Interviewer: What chemical problem does this site pose?

Designer: The target, tRNA-specific adenosine deaminase from Mycobacteriaceae, presents hydrophobic side chains mixed with charged residues and exposed loop backbone. A binder has to cover the former while accommodating the polar groups. All structures and outcomes here are inferred from a model's predictions, not measured.

Interviewer: The target sequence is: MPSPPRPVTSVADMLDVAYAEARKGLSEGGIPIGAALFSAGGTLLGSGHNRRVQDDDPSVHAETDAFRNAGRQRDYRSTVMVTTLSPCWYCSGLVRQFNIGAVIVGESRTFTGGHEWLAEHGVEVTVLDDDRCVSMMTEFIDAEPDLWNEDIGR

The starting minibinder is: NKLIENMSVDDLLYRTYLFKNLGLDFEKYVKYLDDKSLEKAAKKHKDDEDVQQGIKIAKEYFKKQ

Computed backbone of the complex, before any changes:
Amino acid sequence: MPSPPRPVTSVADMLDVAYAEARKGLSEGGIPIGAALFSAGGTLLGSGHNRRVQDDDPSVHAETDAFRNAGRQRDYRSTVMVTTLSPCWYCSGLVRQFNIGAVIVGESRTFTGGHEWLAEHGVEVTVLDDDRCVSMMTEFIDAEPDLWNEDIGR
Amino acid sequence: NKLIENMSVDDLLYRTYLFKNLGLDFEKYVKYLDDKSLEKAAKKHKDDEDVQQGIKIAKEYFKKQ
């Protein structure tokens, strides 16, 4: 029986989980965006990554994948969603719909989605501007510009 | 701020617990709580560990006042 994952206690450790998911997605040939949902106590509830390529399903973003992998929670108000990239508009809607308490954003330089809108409506947003997340996404966009543009409707 | 002062007691307590654990400014939520609201929430949410932790944090904050 595998041991239960230990709770994380820092924003940096939470981002590491999302970053690892993004790296896994990249190694699978996908868009390197990762996310994770944590409880207030720091327990990992679920993690995921963009699966546009892997599942042939453009609706599966890192945030929605993490959310579904967390399974049904009775209450999201004390949870935090961490993501390597600013959440898009409908993932921002997911956060708002379920009143997820906080969003930790790895970077918003390669794409700026709905995190400012979330902050305006009471979600706590922290943008880390993490160099690893920026570099990873920049390198991907440079290598696969058509795939990225397809995912943002360009 | 207007967004926080309009939050429910339950929401304030969830945010208090979450922010304390993240090392963020939880005190901005606690200042809209009082002893009466904490007592009511403790009874209403006996089995909600997140709420109970928020209550504990708020009570510790008030002891410092």
């Amino acid at each position: 029986m595998p041991s239960p994952p230990r709770p994380v206690t820092s924003v940096a450790d939470m981002l590491d989980v999302a970053y690892a998911e993004a790296r896994k997605g990249l190694s699978e040939g996908g868009i390197p965006i990762g996310a994770a949902l944590f409880s207030a106590g720091g327990t990992l509830l679920g993690s995921g990554h963009n699966r546009r390529v892997q599942d042939d399903d453009p609706s599966v973003h890192a945030e929605t994948d993490a959310f579904r992998n967390a399974g049904r929670q009775r209450d999201y108000r004390s949870t935090v969603m961490v993501t390597t990239l600013s959440p898009c508009w409908y993932c921002s809607g997911l956060v708002r719909q379920f009143n997820i308490g906080a969003v930790i954003v790895g970077e918003s330089r390669t794409f700026t989605g709905g995190h400012e809108w979330l902050a305006e409506h009471g979600v706590e947003v922290t943008v880390l501007d993490d160099d690893r997340c920026v570099s990873m996404m920049t390198e991907f966009i440079d290598a696969e510009p058509d795939l990225w543009n397809e995912d943002i409707g360009r | 701020n207007k967004l926080i002062e309009n939050m429910s007691v339950d929401d304030l307590l969830y945010r208090t617990y979450l922010f304390k654990n993240l090392g963020l400014d939880f005190e901005k939520y606690v200042k809209y709580l009082d002893d009466k609201s904490l007592e009511k929430a403790a009874k209403k949410h006996k089995d909600d560990e997140d709420v109970q932790q928020g209550i504990k944090i708020a009570k510790e904050y008030f002891k410092k006042q």

Each round edits the baseline, the best design so far. What happens with leucine in place of the binder's Arg15 and tryptophan in place of Leu22?

Designer: Predicted affinity falls, and the model cannot place the binder reliably. In the baseline, Arg15 on helix 2 lies against target Gly101 and hydrogen-bonds to the Gly122 backbone, while Leu22 touches target Met14. Leucine's side chain cannot hydrogen-bond and tryptophan may crowd, so either could be responsible.

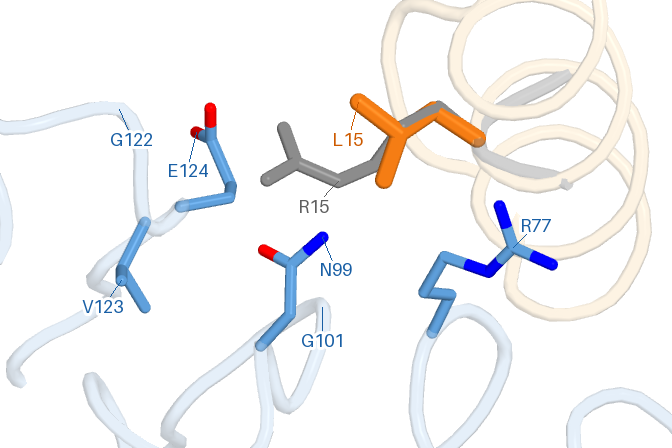
Leucine in place of Arg15, overlaid on the earlier pose near Gly101 and Gly122, with the old side chain gray, the new orange and target residues blue. Dashes in these pictures mark polar contacts in a single prediction; the text counts only contacts that most of the models share.

Interviewer: And tyrosine in place of Phe19, with arginine in place of Lys28?

Designer: The pair is predicted to be neutral. Tyrosine keeps the contact with target Glu124, reaches Ala102 and hydrogen-bonds to the Gly101 and Glu124 backbones. Arginine preserves helix 3's salt bridge to Glu124. The extra bonds may only repay the cost of shedding water. The baseline stays.

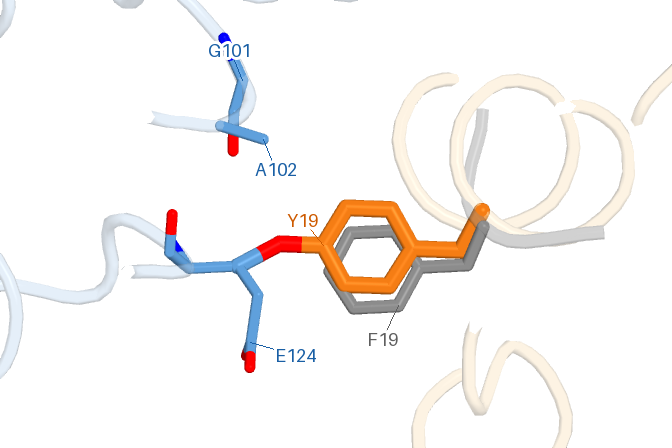
Tyrosine in place of Phe19, beside target Gly101, Ala102 and Glu124.

Interviewer: What about phenylalanine in place of Leu24?

Designer: This is expected to be a stronger binder and becomes the baseline. The loop leucine has no lasting target contact, whereas the longer ring reaches target Val11, probably burying more hydrophobic surface.

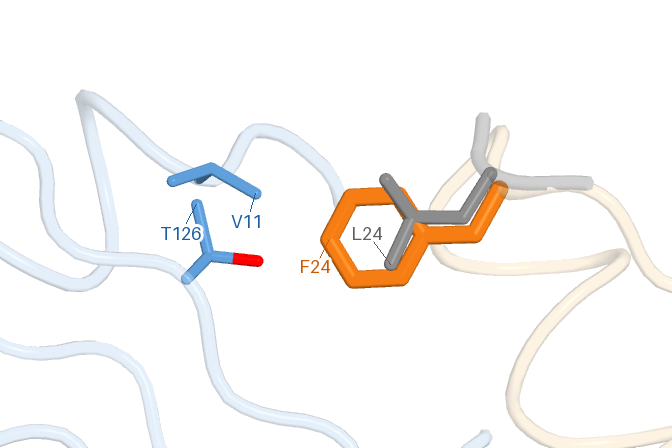
Phenylalanine in place of Leu24, near target Val11 and Thr126.

Interviewer: Next, isoleucine in place of Leu3 and serine in place of Asn21?

Designer: The variant scores above the baseline, so both edits carry forward. On helix 1, leucine only grazes the target, while isoleucine settles against its His121 and Gly122. Serine retains asparagine's contact and backbone hydrogen bond with target Ala40. Better packing is plausible, but neither edit is isolated.

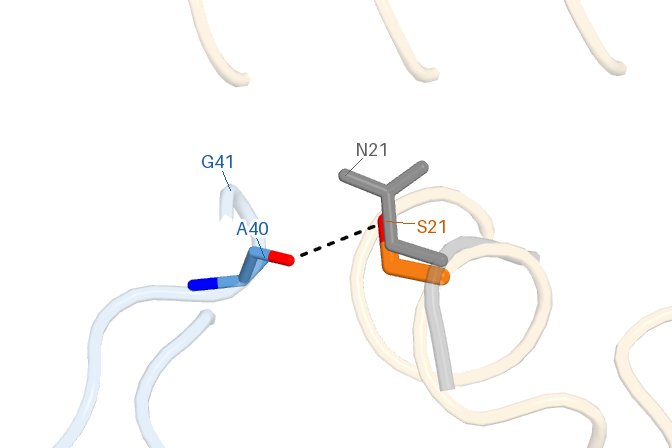
Serine in place of Asn21, beside target Ala40 and Gly41.

Interviewer: Valine in place of Ile3, and tryptophan in place of Tyr14?

Designer: Predicted affinity falls sharply, with no dependable pose, and both are dropped. Tyr14 rests against target Asp75, Arg77 and Ser78. Tryptophan might not fit there, or the shorter valine might lose its reach to target His121.

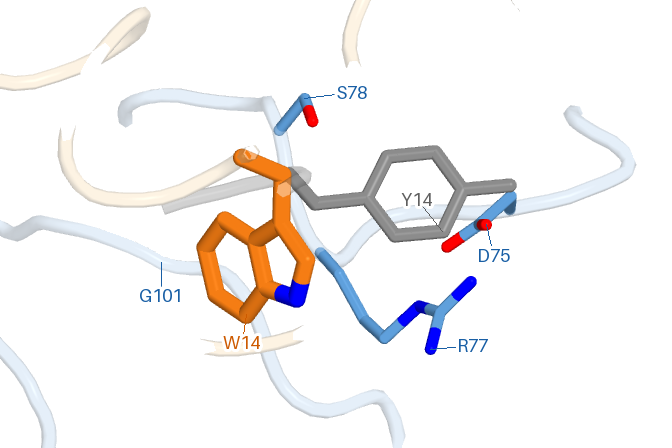
Tryptophan in place of Tyr14, near target Asp75, Arg77 and Ser78.

Interviewer: What if methionine goes in place of both Asp10 and Arg15?

Designer: That is predicted to be strongly deleterious, and the binder's placement becomes uncertain. Asp10 only brushes target Arg77, so I suspect the loss of Arg15's backbone hydrogen bond, though the paired edits leave that unproven.

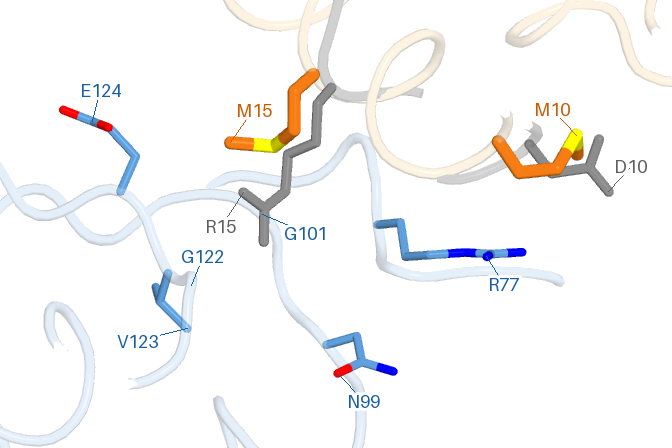
Methionine in place of Asp10 and Arg15, with target Arg77, Gly101 and Gly122.

Interviewer: And methionine in place of Tyr14, alone?

Designer: It scores far below the baseline. Methionine still touches target Arg77 and Ser78 but loses Asp75, and the binder's Ser21 stops packing against target Ala40. A flexible, nonpolar chain seems a poor substitute for a polar ring on this loop.

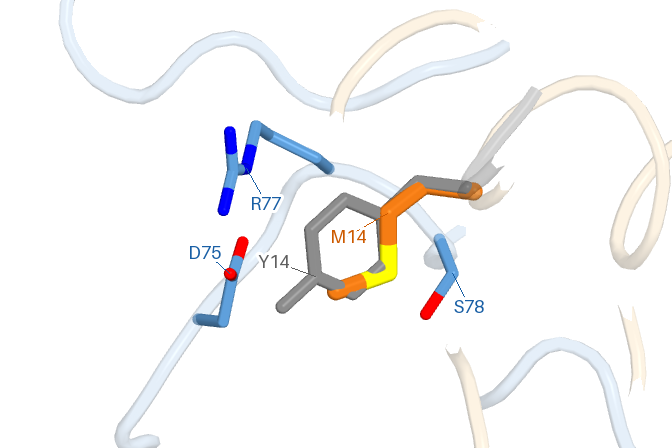
Methionine in place of Tyr14, near target Asp75, Arg77 and Ser78.

Interviewer: How about alanine in place of Ile3 and lysine in place of Arg15?

Designer: The result is inferior by the score and is set aside. Alanine gives up target His121 and Gly122, and the binder's Phe24 loses a contact with target Glu124. Lysine still hydrogen-bonds to the Gly122 backbone and adds a bond to Gly101, so the truncated Ile3 may be the main cost.

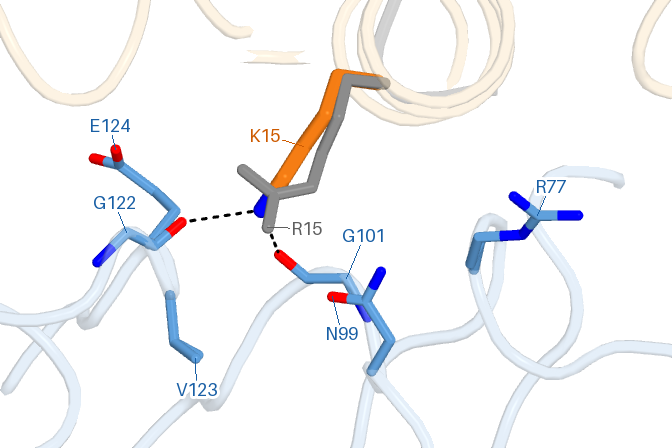
Lysine in place of Arg15, near target Gly101 and Gly122.

Interviewer: Isoleucine in place of Phe62?

Designer: Predicted affinity holds about level, and the baseline stands. Neither side chain on helix 5 steadily touches the target. The binder's Phe24 loses target Glu124 here too, with no evident penalty.

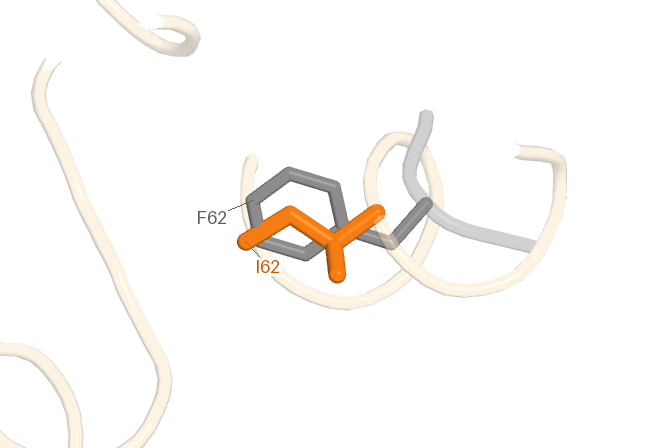
Isoleucine in place of Phe62, with no target residue close enough to draw.

Interviewer: What does threonine in place of Phe19 do?

Designer: It is predicted to be beneficial and joins the baseline. Threonine still touches target Glu124, which the binder's Tyr29 now packs against and hydrogen-bonds to. Leu18 gains target Ala102, although Tyr14 loses Asp75 and Phe24 loses Glu124. Removing the ring probably lets neighbouring residues settle closer.

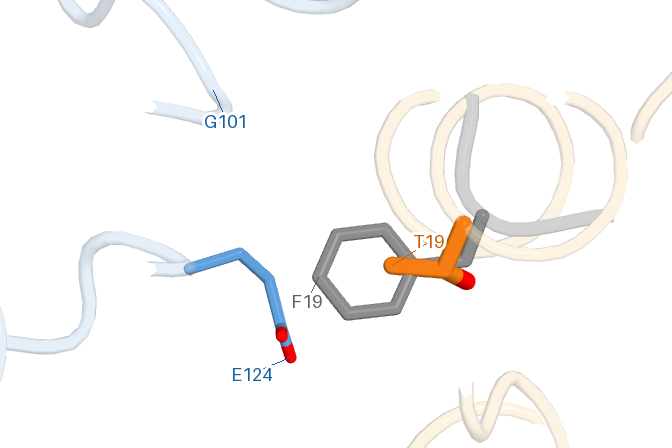
Threonine in place of Phe19, beside target Gly101 and Glu124.

Interviewer: And lysine in place of Leu18?

Designer: This is expected to be a much weaker binder, with no trustworthy pose. Leu18 nestles among target Ala40, Ser78, Thr79, Val80, Gly101 and Ala102. Lysine would presumably bury a charge there without an acidic partner.

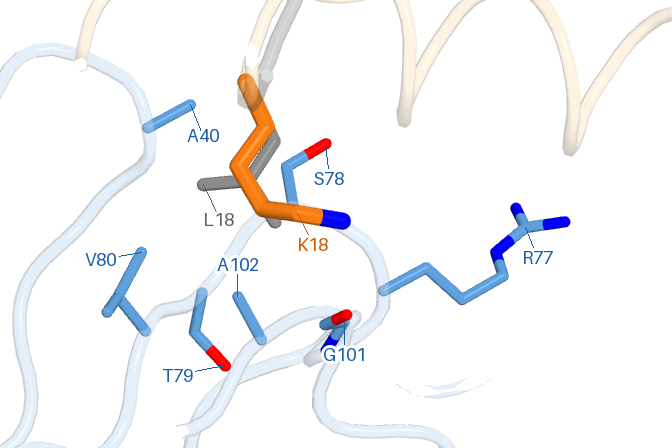
Lysine in place of Leu18, among target Ala40, Val80, Gly101 and Ala102.

Interviewer: Now histidine in place of Tyr14 and tryptophan in place of Tyr17?

Designer: Predicted affinity rises, and both are kept. Histidine stays against target Arg77, and that position now hydrogen-bonds to Ser78 through side chain and backbone. Tryptophan extends the coverage of target Ala40 to Gly41. Either gain might outweigh the apparent costs: the binder's Asp50 loses its bond to Ser78, and its Asp48 approaches the like-charged target Asp75.

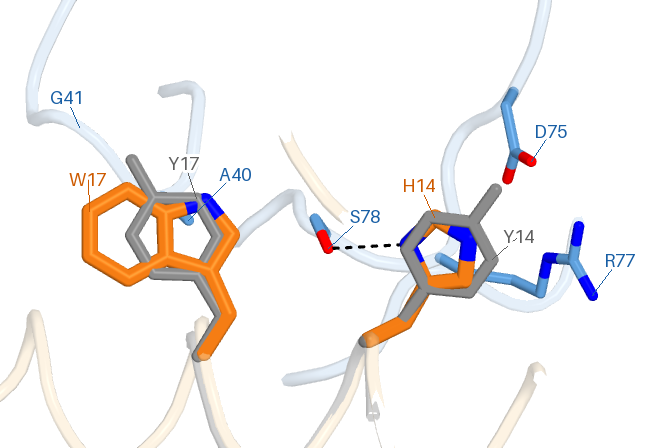
Histidine in place of Tyr14 and tryptophan in place of Tyr17, near target Ala40, Gly41, Arg77 and Ser78.

Interviewer: Methionine in place of Leu18, with asparagine in place of Phe24?

Designer: Together they score far below the baseline. Methionine trades target Ala40 and Thr79 for Val80 and Glu124, while asparagine abandons Val11 and only skims Thr126. The binder's Arg15, Thr19 and Ser21 also lose packing. Both edits disturb hydrophobic contacts, so both may contribute.

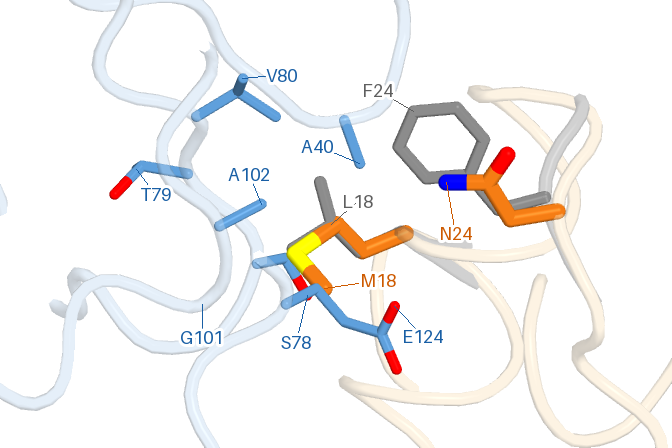
Methionine in place of Leu18 and asparagine in place of Phe24, with target Ala40, Val80 and Glu124.

Interviewer: What about aspartate in place of Thr19?

Designer: By the score it is far inferior. Aspartate keeps the contact with target Glu124 but brings a negative charge beside it, and the binder's Tyr29 no longer packs there. Repulsion is the likely cause, since threonine is similar in size.

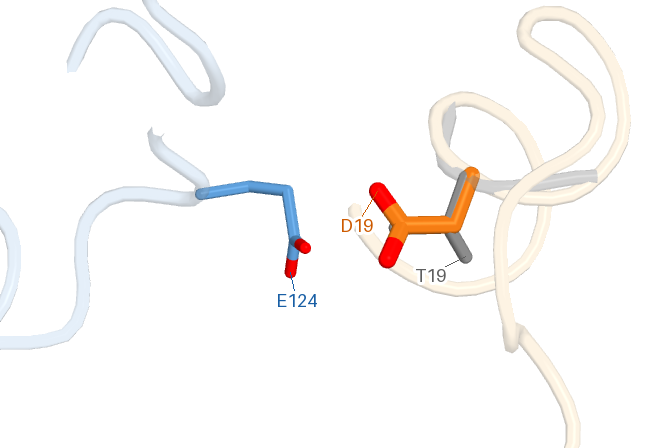
Aspartate in place of Thr19, beside target Glu124.

Interviewer: Histidine in place of Ile3, and alanine in place of Leu18?

Designer: Predicted affinity drops steeply. Histidine keeps target His121 and Gly122 and adds a hydrogen bond to the Glu120 backbone. Alanine retains only Ser78, and the binder's Arg15 comes off target Gly101. The hollow left by leucine looks the likelier cause.

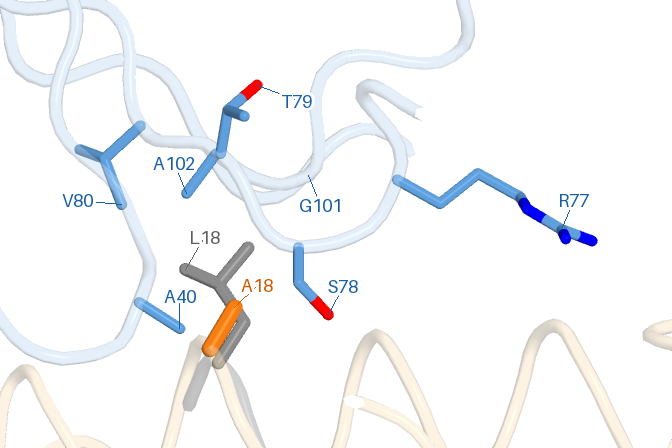
Alanine in place of Leu18, near target Ala40, Ser78 and Gly101.

Interviewer: And serine in place of Asp11, with methionine in place of Leu22?

Designer: The pair is predicted to be deleterious and is not kept. Serine forfeits the salt bridge to target Arg77. Methionine keeps target Val80 but exchanges Met14 for Ile104, and the binder's Leu18 and Ser21 each lose some packing. Either edit could explain the decline.

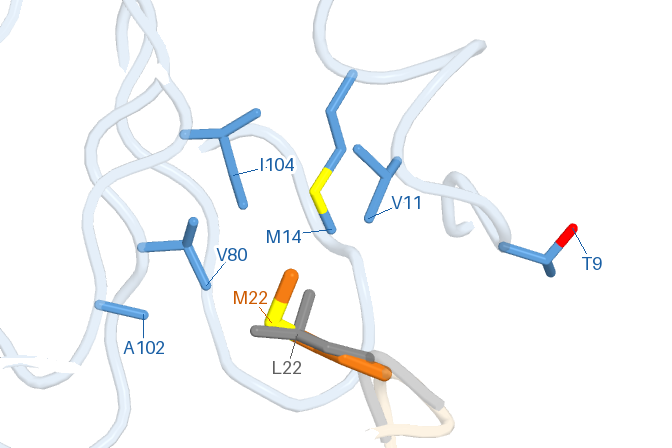
Methionine in place of Leu22, near target Met14, Val80 and Ile104.

Interviewer: Which design comes out best overall?

Designer: The one carrying Ile3, His14, Trp17, Thr19, Ser21 and Phe24. It scores far above the start, with a confidently modelled interface.

Its sequence is: NKIIENMSVDDLLHRTWLTKSLGFDFEKYVKYLDDKSLEKAAKKHKDDEDVQQGIKIAKEYFKKQ

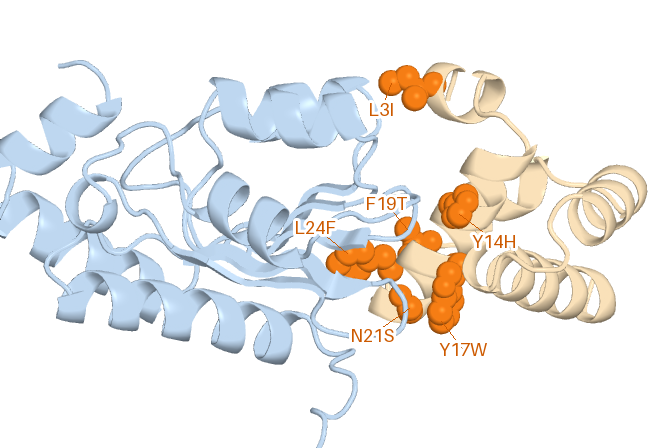
The final complex, with the target pale blue, the binder pale orange and side chains that differ from the start as orange spheres.

Interviewer: So what does this target want from a binder?

Designer: The predictions favor a hydrophobic centre on helix 2, with Leu18 between target Ala40 and Ala102 and Leu22 against target Met14 and Val80. Phe24 extends that patch to target Val11, Trp17 covers Ala40 and Gly41, and Ile3 reaches His121.

Around this they favor matched polar groups: the binder's Asp11 opposite target Arg77, a polar ring at 14 beside Ser78, and a long hydrogen-bond donor at 15 for the Gly122 backbone. Target Glu124 suits a small, uncharged residue at binder position 19, supported by Lys28 and Tyr29.

The clearest things to avoid, each isolated by a single edit, are lysine at 18, aspartate at 19 and methionine at 14. Paired edits also caution against shrinking positions 3 or 18 and making position 15 nonpolar.